# Design review: a minibinder for an Aeromonas caviae phage tail protein

The target was a phage tail protein from Aeromonas caviae, possibly a single domain of it.

Target sequence: MNTLALYFSATTGGFYDHRIHQTIPDDAKLLSDDEYHKKLSELSIGSMNNAYTGEIEYLLINAIAEADHQIFIIKPAVDGGYAKPDHIKMLADWQRYRYELVLMQESPGWPESPQWPQQPEAII

Starting binder: SEEEEKREFAENVREKAKEFLEENYGDRLSEEDMEFLAERAKERAERLFESGIPESLRKQFQDEALEALLNAMVKIFEKLGFLR

Backbone model:
């Protein structure tokens, strides 16, 4: 909602509010709520993409760390030949999941709409 | 239901975003601008949910990543002259 009666000038590319700005360009037009949000989004899209990338990279690092933890727990038993049959599959699922996580940056929609692989069942 | 879980997650994110903005930027942002930014955070939460993000990472977003996202959004507002 735009209760400040914001104006937009195509000449300057800027937003104006009489309570903040002493003078407003002659070509400035009062924005409706929809126009305000649209213009704000257009002007900020690059900065928003940077913020989304940082957010998702943080979450991705944590997801990979969890996969590493599960593999660390399961793999010695599988390699040693004493793992339960279900755990052999569980190890393979976590290894595949980790690989898919590493490749997420190449998936469609990155970083605004990432496509998360399905997380396997955790042993702990 | 899954749709219910999405709504609850997204609304919780919006509420936490609003609390963070009020506490840290209440003297520089209008109520309307805080609502606008909180709604953007809610929309991001909805997209993350739809992307298949694991439940544990939803909580990490809410508890750990959201504040950094909001600070970045406020920086955009600062660049555009909306802070007082």
């Amino acid at each position: 909602m735009n209760t400040l009666a914001l104006y937009f000038s195509a000449t300057t590319g800027g937003f104006y509010d009489h309570r903040i700005h002493q003078t407003i360009p002659d070509d400035a037009k009062l924005l409706s709520d929809d126009e305000y949000h649209k213009k704000l989004s257009e002007l900020s899209i690059g900065s928003m993409n940077n913020a989304y990338t940082g957010e998702i990279e943080y979450l991705l690092i944590n997801a990979i760390a969890e996969a590493d933890h599960q593999i660390f727990i399961i793999k010695p038993a599988v390699d040693g030949g004493y793992a339960k049959p279900d755990h052999i599959k569980m190890l393979a699922d976590w290894q595949r999941y980790r690989y898919e996580l590493v490749l997420m940056q190449e998936s469609p929609g990155w970083p605004e709409s990432p496509q998360w692989p399905q997380q396997p069942e955790a042993i702990i | 239901s899954e749709e219910e879980e999405k709504r609850e997650f997204a609304e919780n994110v919006r509420e936490k975003a609003k609390e963070f903005l009020e506490e840290n930027y209440g003297d520089r942002l209008s109520e309307e601008d805080m609502e606008f930014l909180a709604e953007r955070a809610k929309e991001r939460a909805e997209r993350l949910f739809e992307s298949g993000i694991p439940e544990s990472l939803r909580k990490q977003f809410q508890d750990e990543a959201l504040e950094a996202l909001l600070n970045a959004m406020v920086k955009i507002f600062e660049k555009l002259g909306f802070l007082r």

All structures and binding outcomes described here were computed rather than measured.

## Trial 1: Position 53

Swapping I to R at position 53 was predicted to destabilize the complex severely. In the binder's loop between helices 2 and 3, I53 had rested against target W116. The variant could not be placed reliably, so it is only an inference that a long, charged side chain suited this aromatic surface poorly. The starting design remained the incumbent.

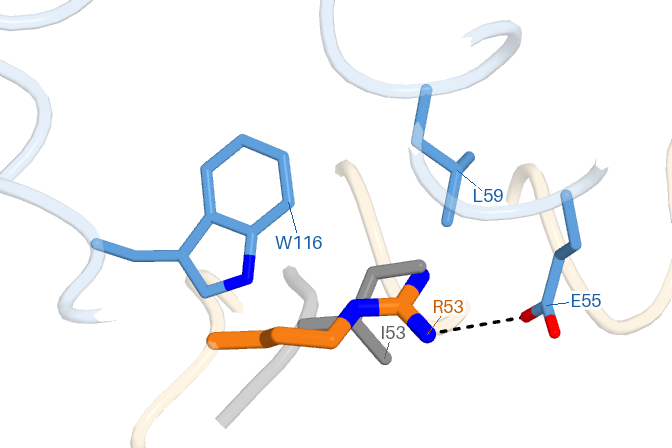
I to R at position 53 near target E55, L59 and W116, with the old side chain gray, the new one orange and target residues blue. Dashes in these pictures mark polar contacts in a single prediction; the discussion ignores those that don't recur across predictions.

## Trial 2: Positions 47, 48 and 64

Together, R to E at position 47, L to M at position 48 and E to K at position 64 left predicted stability about the same. On helix 2, methionine settled against target I56, P114 and W116, where leucine had only grazed E55 and I56. On helix 3, lysine stayed against target Y58 but lost the glutamate's hydrogen bond. Gains and losses may have cancelled, and none of the swaps was kept.

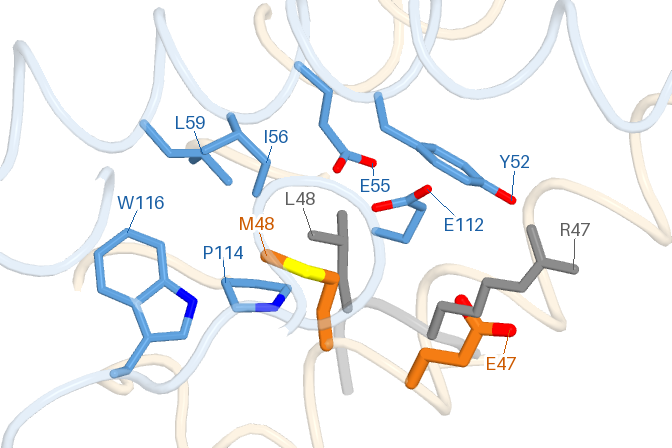
L to M at position 48 and R to E at position 47, with target Y52, I56, E112, P114 and W116.

## Trial 3: Positions 60, 80 and 84

This trial combined Q to H at position 60, L to I at position 80 and R to I at position 84, with little predicted effect on stability. Histidine touched target N62 without the former hydrogen bond, and residue 80 moved from target L43 to L40. Removing binder R84 relieved a like-charge approach to target R19, but the set offered no net gain and was dropped.

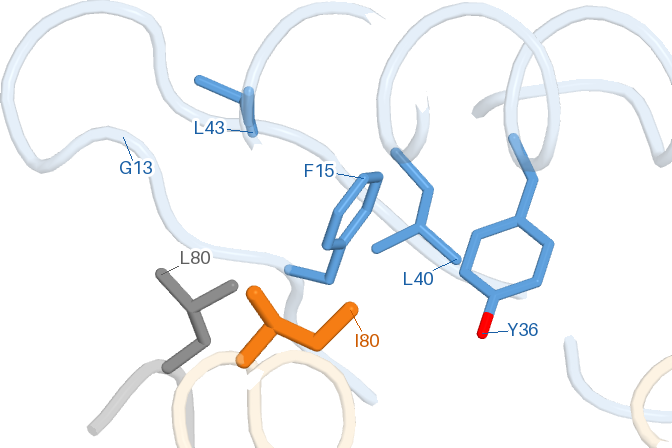
L to I at position 80, with target F15, Y36, L40 and L43.

## Trial 4: Position 36

The swap of F to M at position 36 was predicted to neither stabilize nor destabilize the complex. The helix 2 phenylalanine had leaned on target L40, while methionine found no lasting partner. That contact appeared dispensable in the incumbent, which was retained.

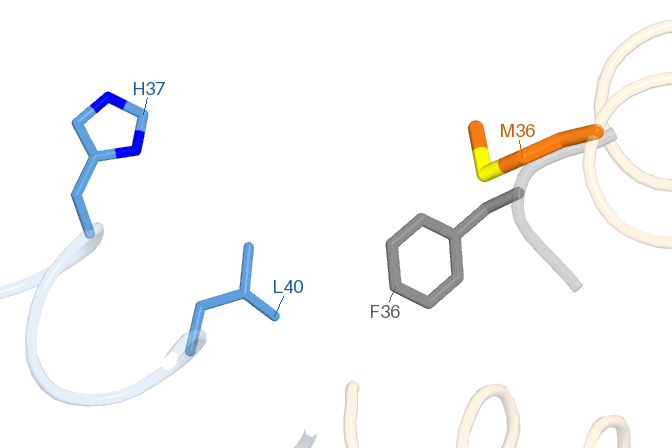
F to M at position 36, beside target H37 and L40.

## Trial 5: Positions 32, 53 and 61

A large destabilization was predicted for E to Q at position 32, I to R at position 53 and F to Y at position 61. In the incumbent, E32 had contacted target M1, I53 target W116, and F61 target E55 and L59. The variant had no dependable binding geometry and was discarded. Given trial 1, arginine could have accounted for the loss, leaving the other swaps unjudged.

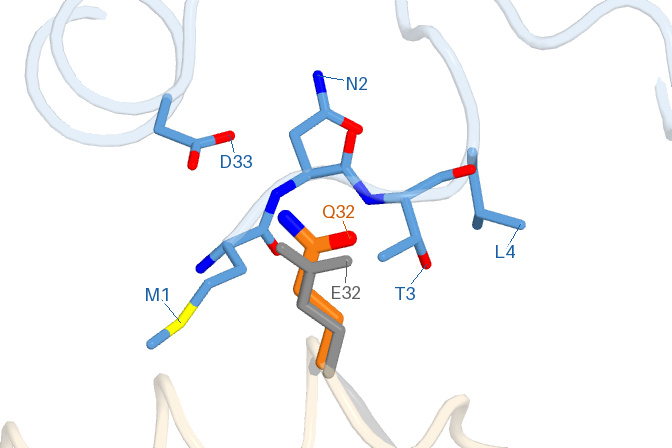
E to Q at position 32, overlaid on the earlier pose, with target M1, L4 and D33.

## Trial 6: Position 54

Changing P to W at position 54 was predicted to destabilize the complex greatly. The loop proline had nestled against target W116 and Q119, and no credible arrangement emerged without it. Tryptophan may have been too bulky, or the loop may have needed proline's restricted backbone. Proline stayed.

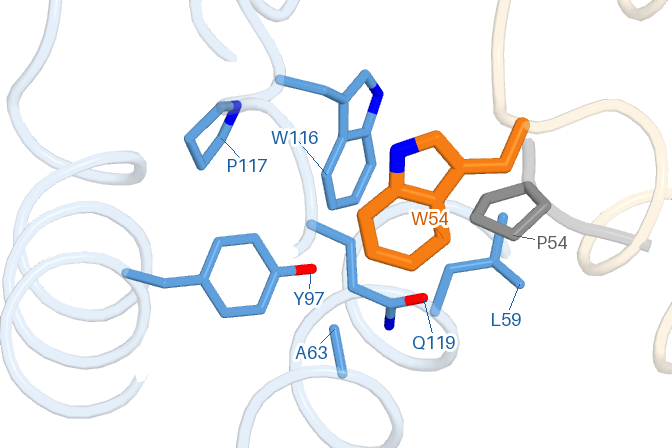
P to W at position 54, with target Y97, W116, P117 and Q119.

## Trial 7: Position 77

With F to E at position 77, predicted stability was essentially unchanged. The helix 3 ring had covered target L40, which glutamate only brushed. The binder shifted, gaining a hydrogen bond from its S56 to target Q119 and a contact from its A65 to target Y58, perhaps in compensation. The incumbent stood.

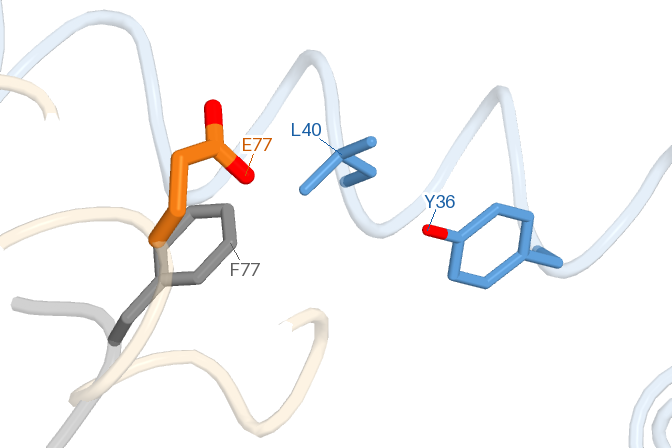
F to E at position 77, near target Y36 and L40.

## Trial 8: Position 57

The swap of L to T at position 57 was predicted to stabilize the complex. Early in helix 3, leucine had contacted target W116; threonine kept that contact and added target L59, although binder Q60 lost its hydrogen bond to target N62. The shorter, branched side chain may have fitted better between these hydrophobic residues. This variant became the incumbent.

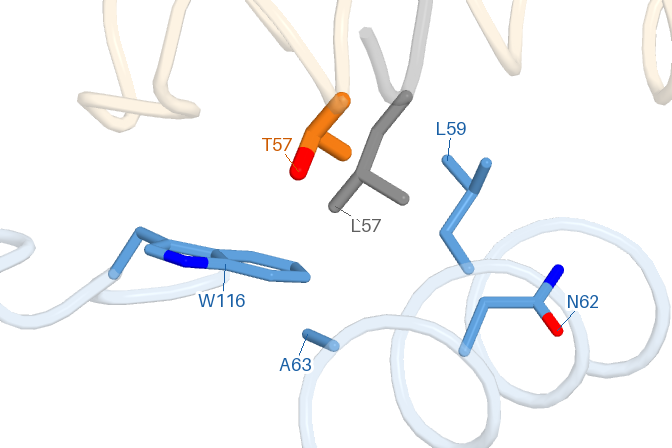
L to T at position 57, with target L59, N62, A63 and W116.

## Trial 9: Position 32

Changing E to S at position 32 stabilized the complex in the prediction. In the incumbent, this helix 2 glutamate had no persistent partner. Serine lightly touched target D33 and H37, and the binder's own D33 gained a hydrogen bond to H37, while binder F36 left target L40. Removing a negative charge near the target's aspartate plausibly helped. S32 was carried forward with T57.

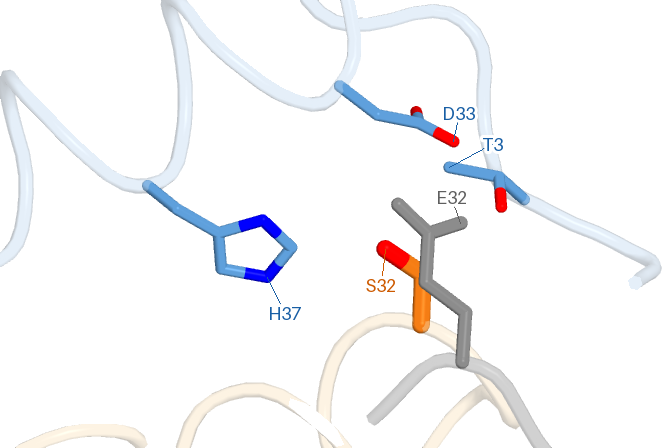
E to S at position 32, with target T3, D33 and H37.

## Trial 10: Position 69

The complex was predicted to be destabilized by L to I at position 69. Leucine on helix 3 had lain against target A51 and Y52, whereas isoleucine met target E55 in a shifted pose. Binder R44 lost its salt bridge to E55 and its hydrogen bond to the target E112 backbone. Branching nearer the backbone may have disturbed the fit, and leucine was retained.

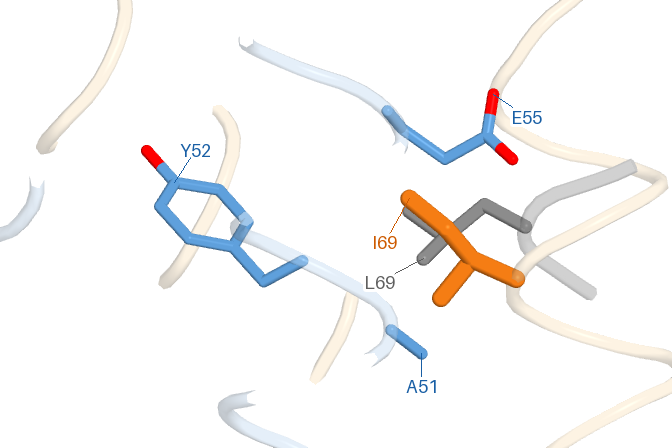
L to I at position 69, with target A51, Y52 and E55.

## Trial 11: Position 54

For P to F at position 54, the prediction was a sharply destabilized complex. Proline's contacts with target W116 and Q119 gave way to an uncertain placement, so the incumbent stayed. As with tryptophan, either added bulk or lost loop rigidity could have been responsible.

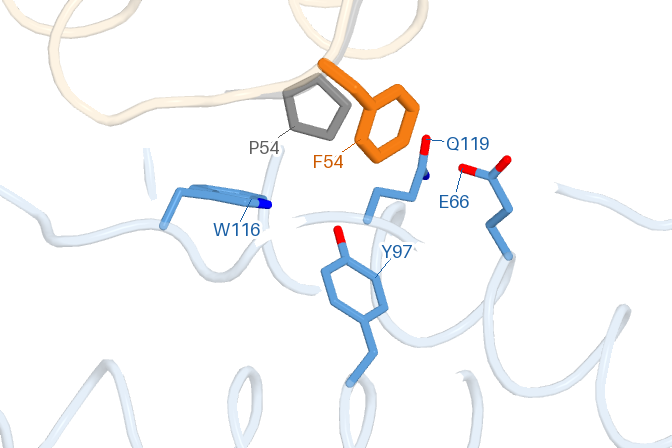
P to F at position 54, overlaid on the earlier pose, with target E66, Y97, W116 and Q119.

## Trial 12: Positions 30, 69 and 83

Swapping S to V at position 30, L to Y at position 69 and L to V at position 83 was predicted to destabilize the complex heavily. Of the binder's loop residues, S30 had lacked a steady partner and L83 had only skimmed target L4. Suspicion therefore fell on tyrosine crowding target A51 and Y52, but no swap was isolated and the variant's pose was unreliable. All were dropped.

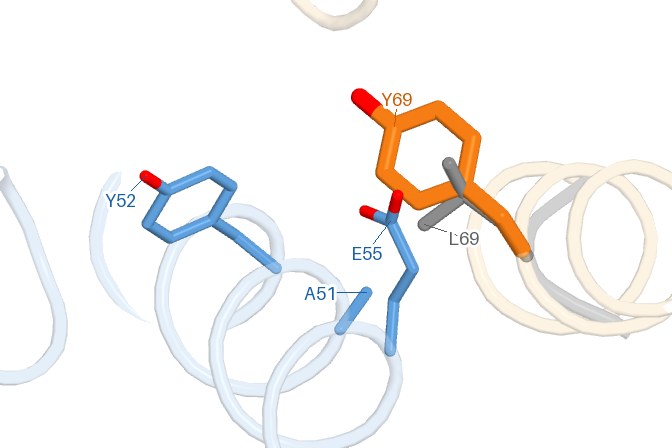
L to Y at position 69, with target A51, Y52 and E55.

## Trial 13: Position 61

The swap of F to L at position 61 was predicted to destabilize the complex. Both side chains reached target E55 and L59 from helix 3. Binder R44 no longer lay against E55, but new contacts formed elsewhere, so the contacts gave no clear explanation. The larger ring, which was kept, may have filled the space better.

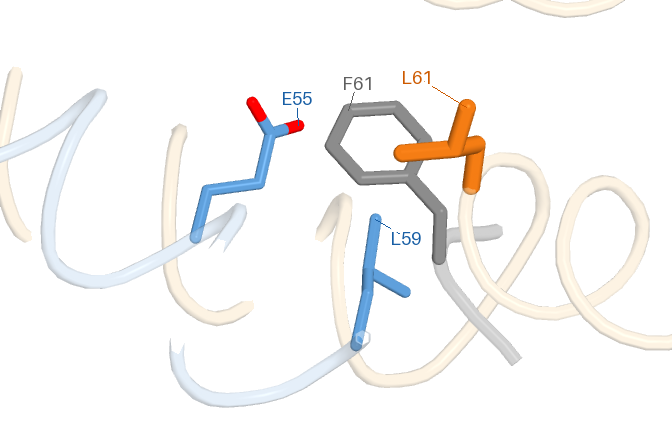
F to L at position 61, beside target E55 and L59.

## Trial 14: Position 36

Predicted stability held steady after F to Y at position 36. The incumbent's phenylalanine now lay against target H37, and tyrosine did the same. The added hydroxyl seemed tolerated without being useful, and the swap was not adopted.

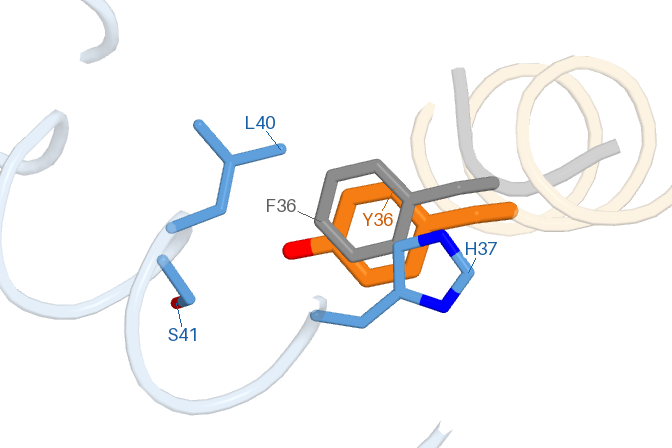
F to Y at position 36, with target H37, L40 and S41.

## Trial 15: Position 36

Changing F to T at position 36 was predicted to destabilize the complex severely. Threonine lost the contact with target H37, and binder D33 lost its hydrogen bond to the same residue. The side chain was probably too short to replace the ring, and threonine also favors helices less. The incumbent was unchanged.

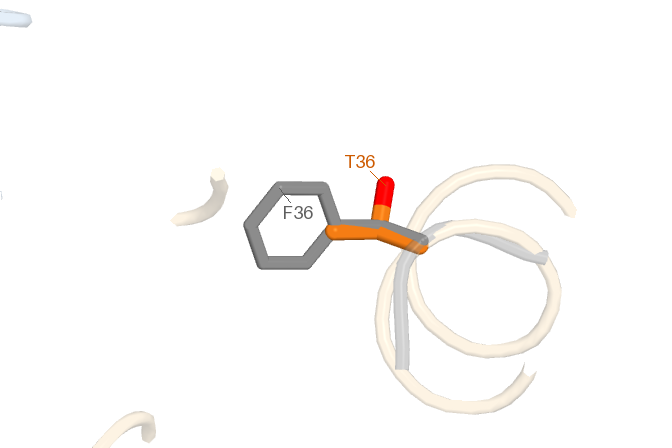
F to T at position 36, with the old binder overlaid on the new pose and no target residue near enough to draw.

## Trial 16: Positions 48, 52 and 65

In combination, L to V at position 48, G to A at position 52 and A to E at position 65 were predicted to destabilize the complex greatly. All three original residues had touched the target only lightly, and the variant could not be positioned with confidence. Glutamate may have been crowded or repelled near target E55, or the loop beside target W116 may have needed glycine's flexibility. The causes were not separated, and the set was discarded.

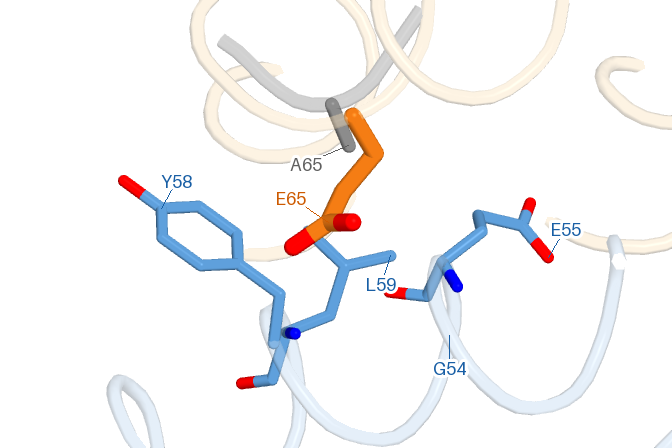
A to E at position 65, overlaid on the earlier pose, with target G54, E55, Y58 and L59.

## Trial 17: Position 36

Destabilization was predicted for F to Q at position 36. As with threonine, target H37 lost both the ring contact and the hydrogen bond from binder D33; binder F77 also left target L40. Methionine had been tolerated before T57 and S32 were adopted, which suggested that the ring mattered once it engaged H37. Phenylalanine remained.

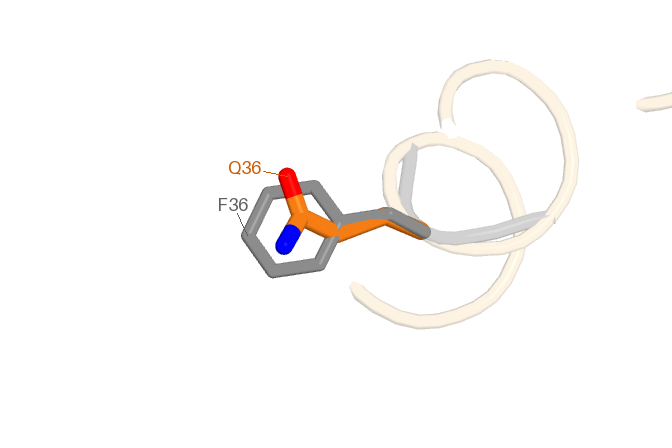
F to Q at position 36, with the old binder overlaid on the new pose and no target residue within drawing range.

## Trial 18: Position 64

Swapping E to R at position 64 made no appreciable difference to predicted stability. Arginine remained against target Y58 without the glutamate's hydrogen bond, much as lysine had in trial 2. Neither that bond nor the negative charge seemed essential, and the incumbent stood.

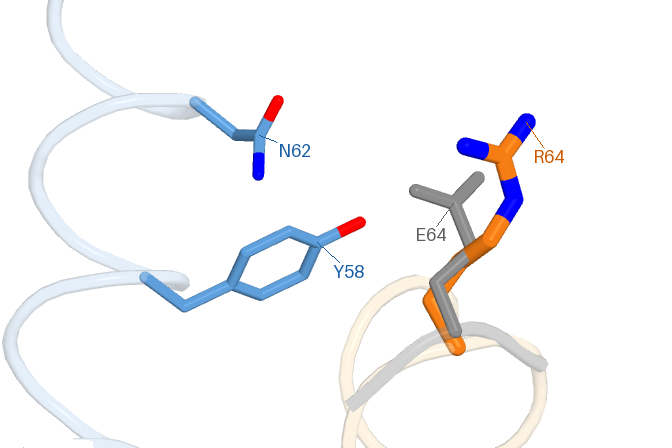
E to R at position 64, near target Y58 and N62.

## Trial 19: Positions 44, 53 and 57

Together, R to K at position 44, I to A at position 53 and T to L at position 57 were predicted to stabilize the complex. On helix 2, arginine had formed a salt bridge with target E55 and hydrogen bonds to the backbone of target P111 and E112. In a shifted pose, lysine instead hydrogen-bonded to target N49 and, through its backbone, to Y52. Alanine preserved the contact with target W116, and the restored leucine met target A63 and W116.

Elsewhere, binder S32 gained a hydrogen bond to target H37, and binder F36 and R40 settled against target L40 and M48, respectively. Binder F61 and E64 lost their packing against target E55 and Y58. The new pose may explain why leucine now served at position 57, but no single swap could be credited. This variant became the incumbent.

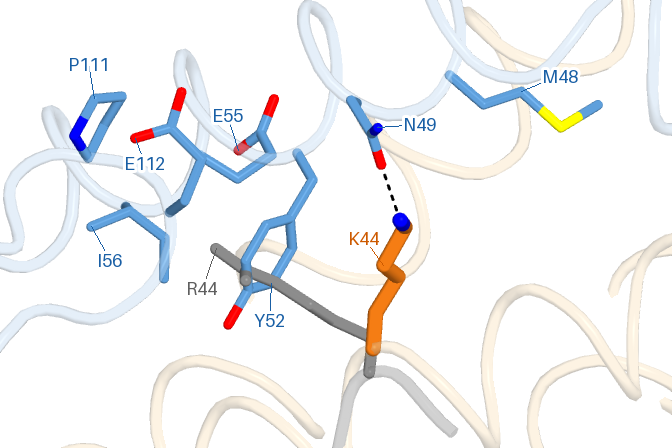
R to K at position 44, with target N49, Y52, E55, P111 and E112.

## The resulting design

The trial 19 variant was the best overall, predicted to form a far more stable complex than the starting binder. It carried E to S at position 32, R to K at position 44 and I to A at position 53, and its interface was modelled with confidence.

Final binder: SEEEEKREFAENVREKAKEFLEENYGDRLSESDMEFLAERAKEKAERLFESGAPESLRKQFQDEALEALLNAMVKIFEKLGFLR

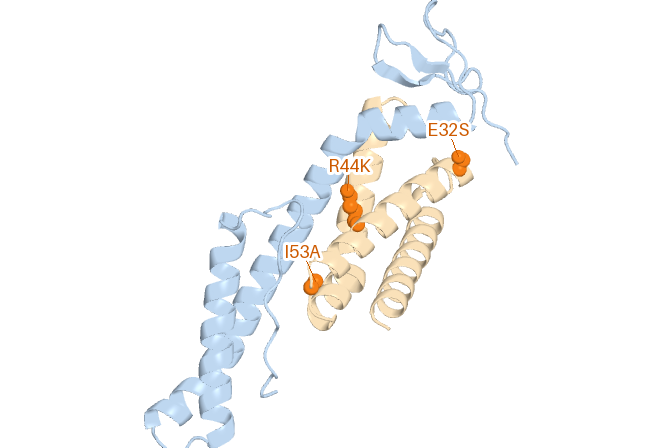
The whole final complex, with the target pale blue, the binder pale orange and side chains that differ from the start as orange spheres.

## What this target wants from a binder

The predictions favored a compact loop against target W116, with binder S51 bonded to its backbone, a nonpolar residue such as alanine or isoleucine at position 53, and proline at 54. They strongly disfavored arginine at 53 and large aromatics at 54. Threonine beat leucine at position 57 in the starting design, though leucine served in the final pose.

Along the target's helical surface, they favored binder F61 against L59 and binder L69 against A51 and Y52; even conservative swaps at these positions cost predicted stability. Binder M73 and I76 covered target M48 but were never varied. Keeping binder L48, G52 and A65 is prudent, although they were replaced all at once in the losing trial.

Near target H37, the predictions favored serine over glutamate at binder position 32 and, alongside it, an aromatic ring at 36 over threonine or glutamine. Lysine at 44, reaching target N49 and Y52, was favored only as part of a combination. Binder positions 64 and 77 tolerated changes in charge without predicted gain, so the preferences to protect are those facing target W116, L59, Y52 and H37.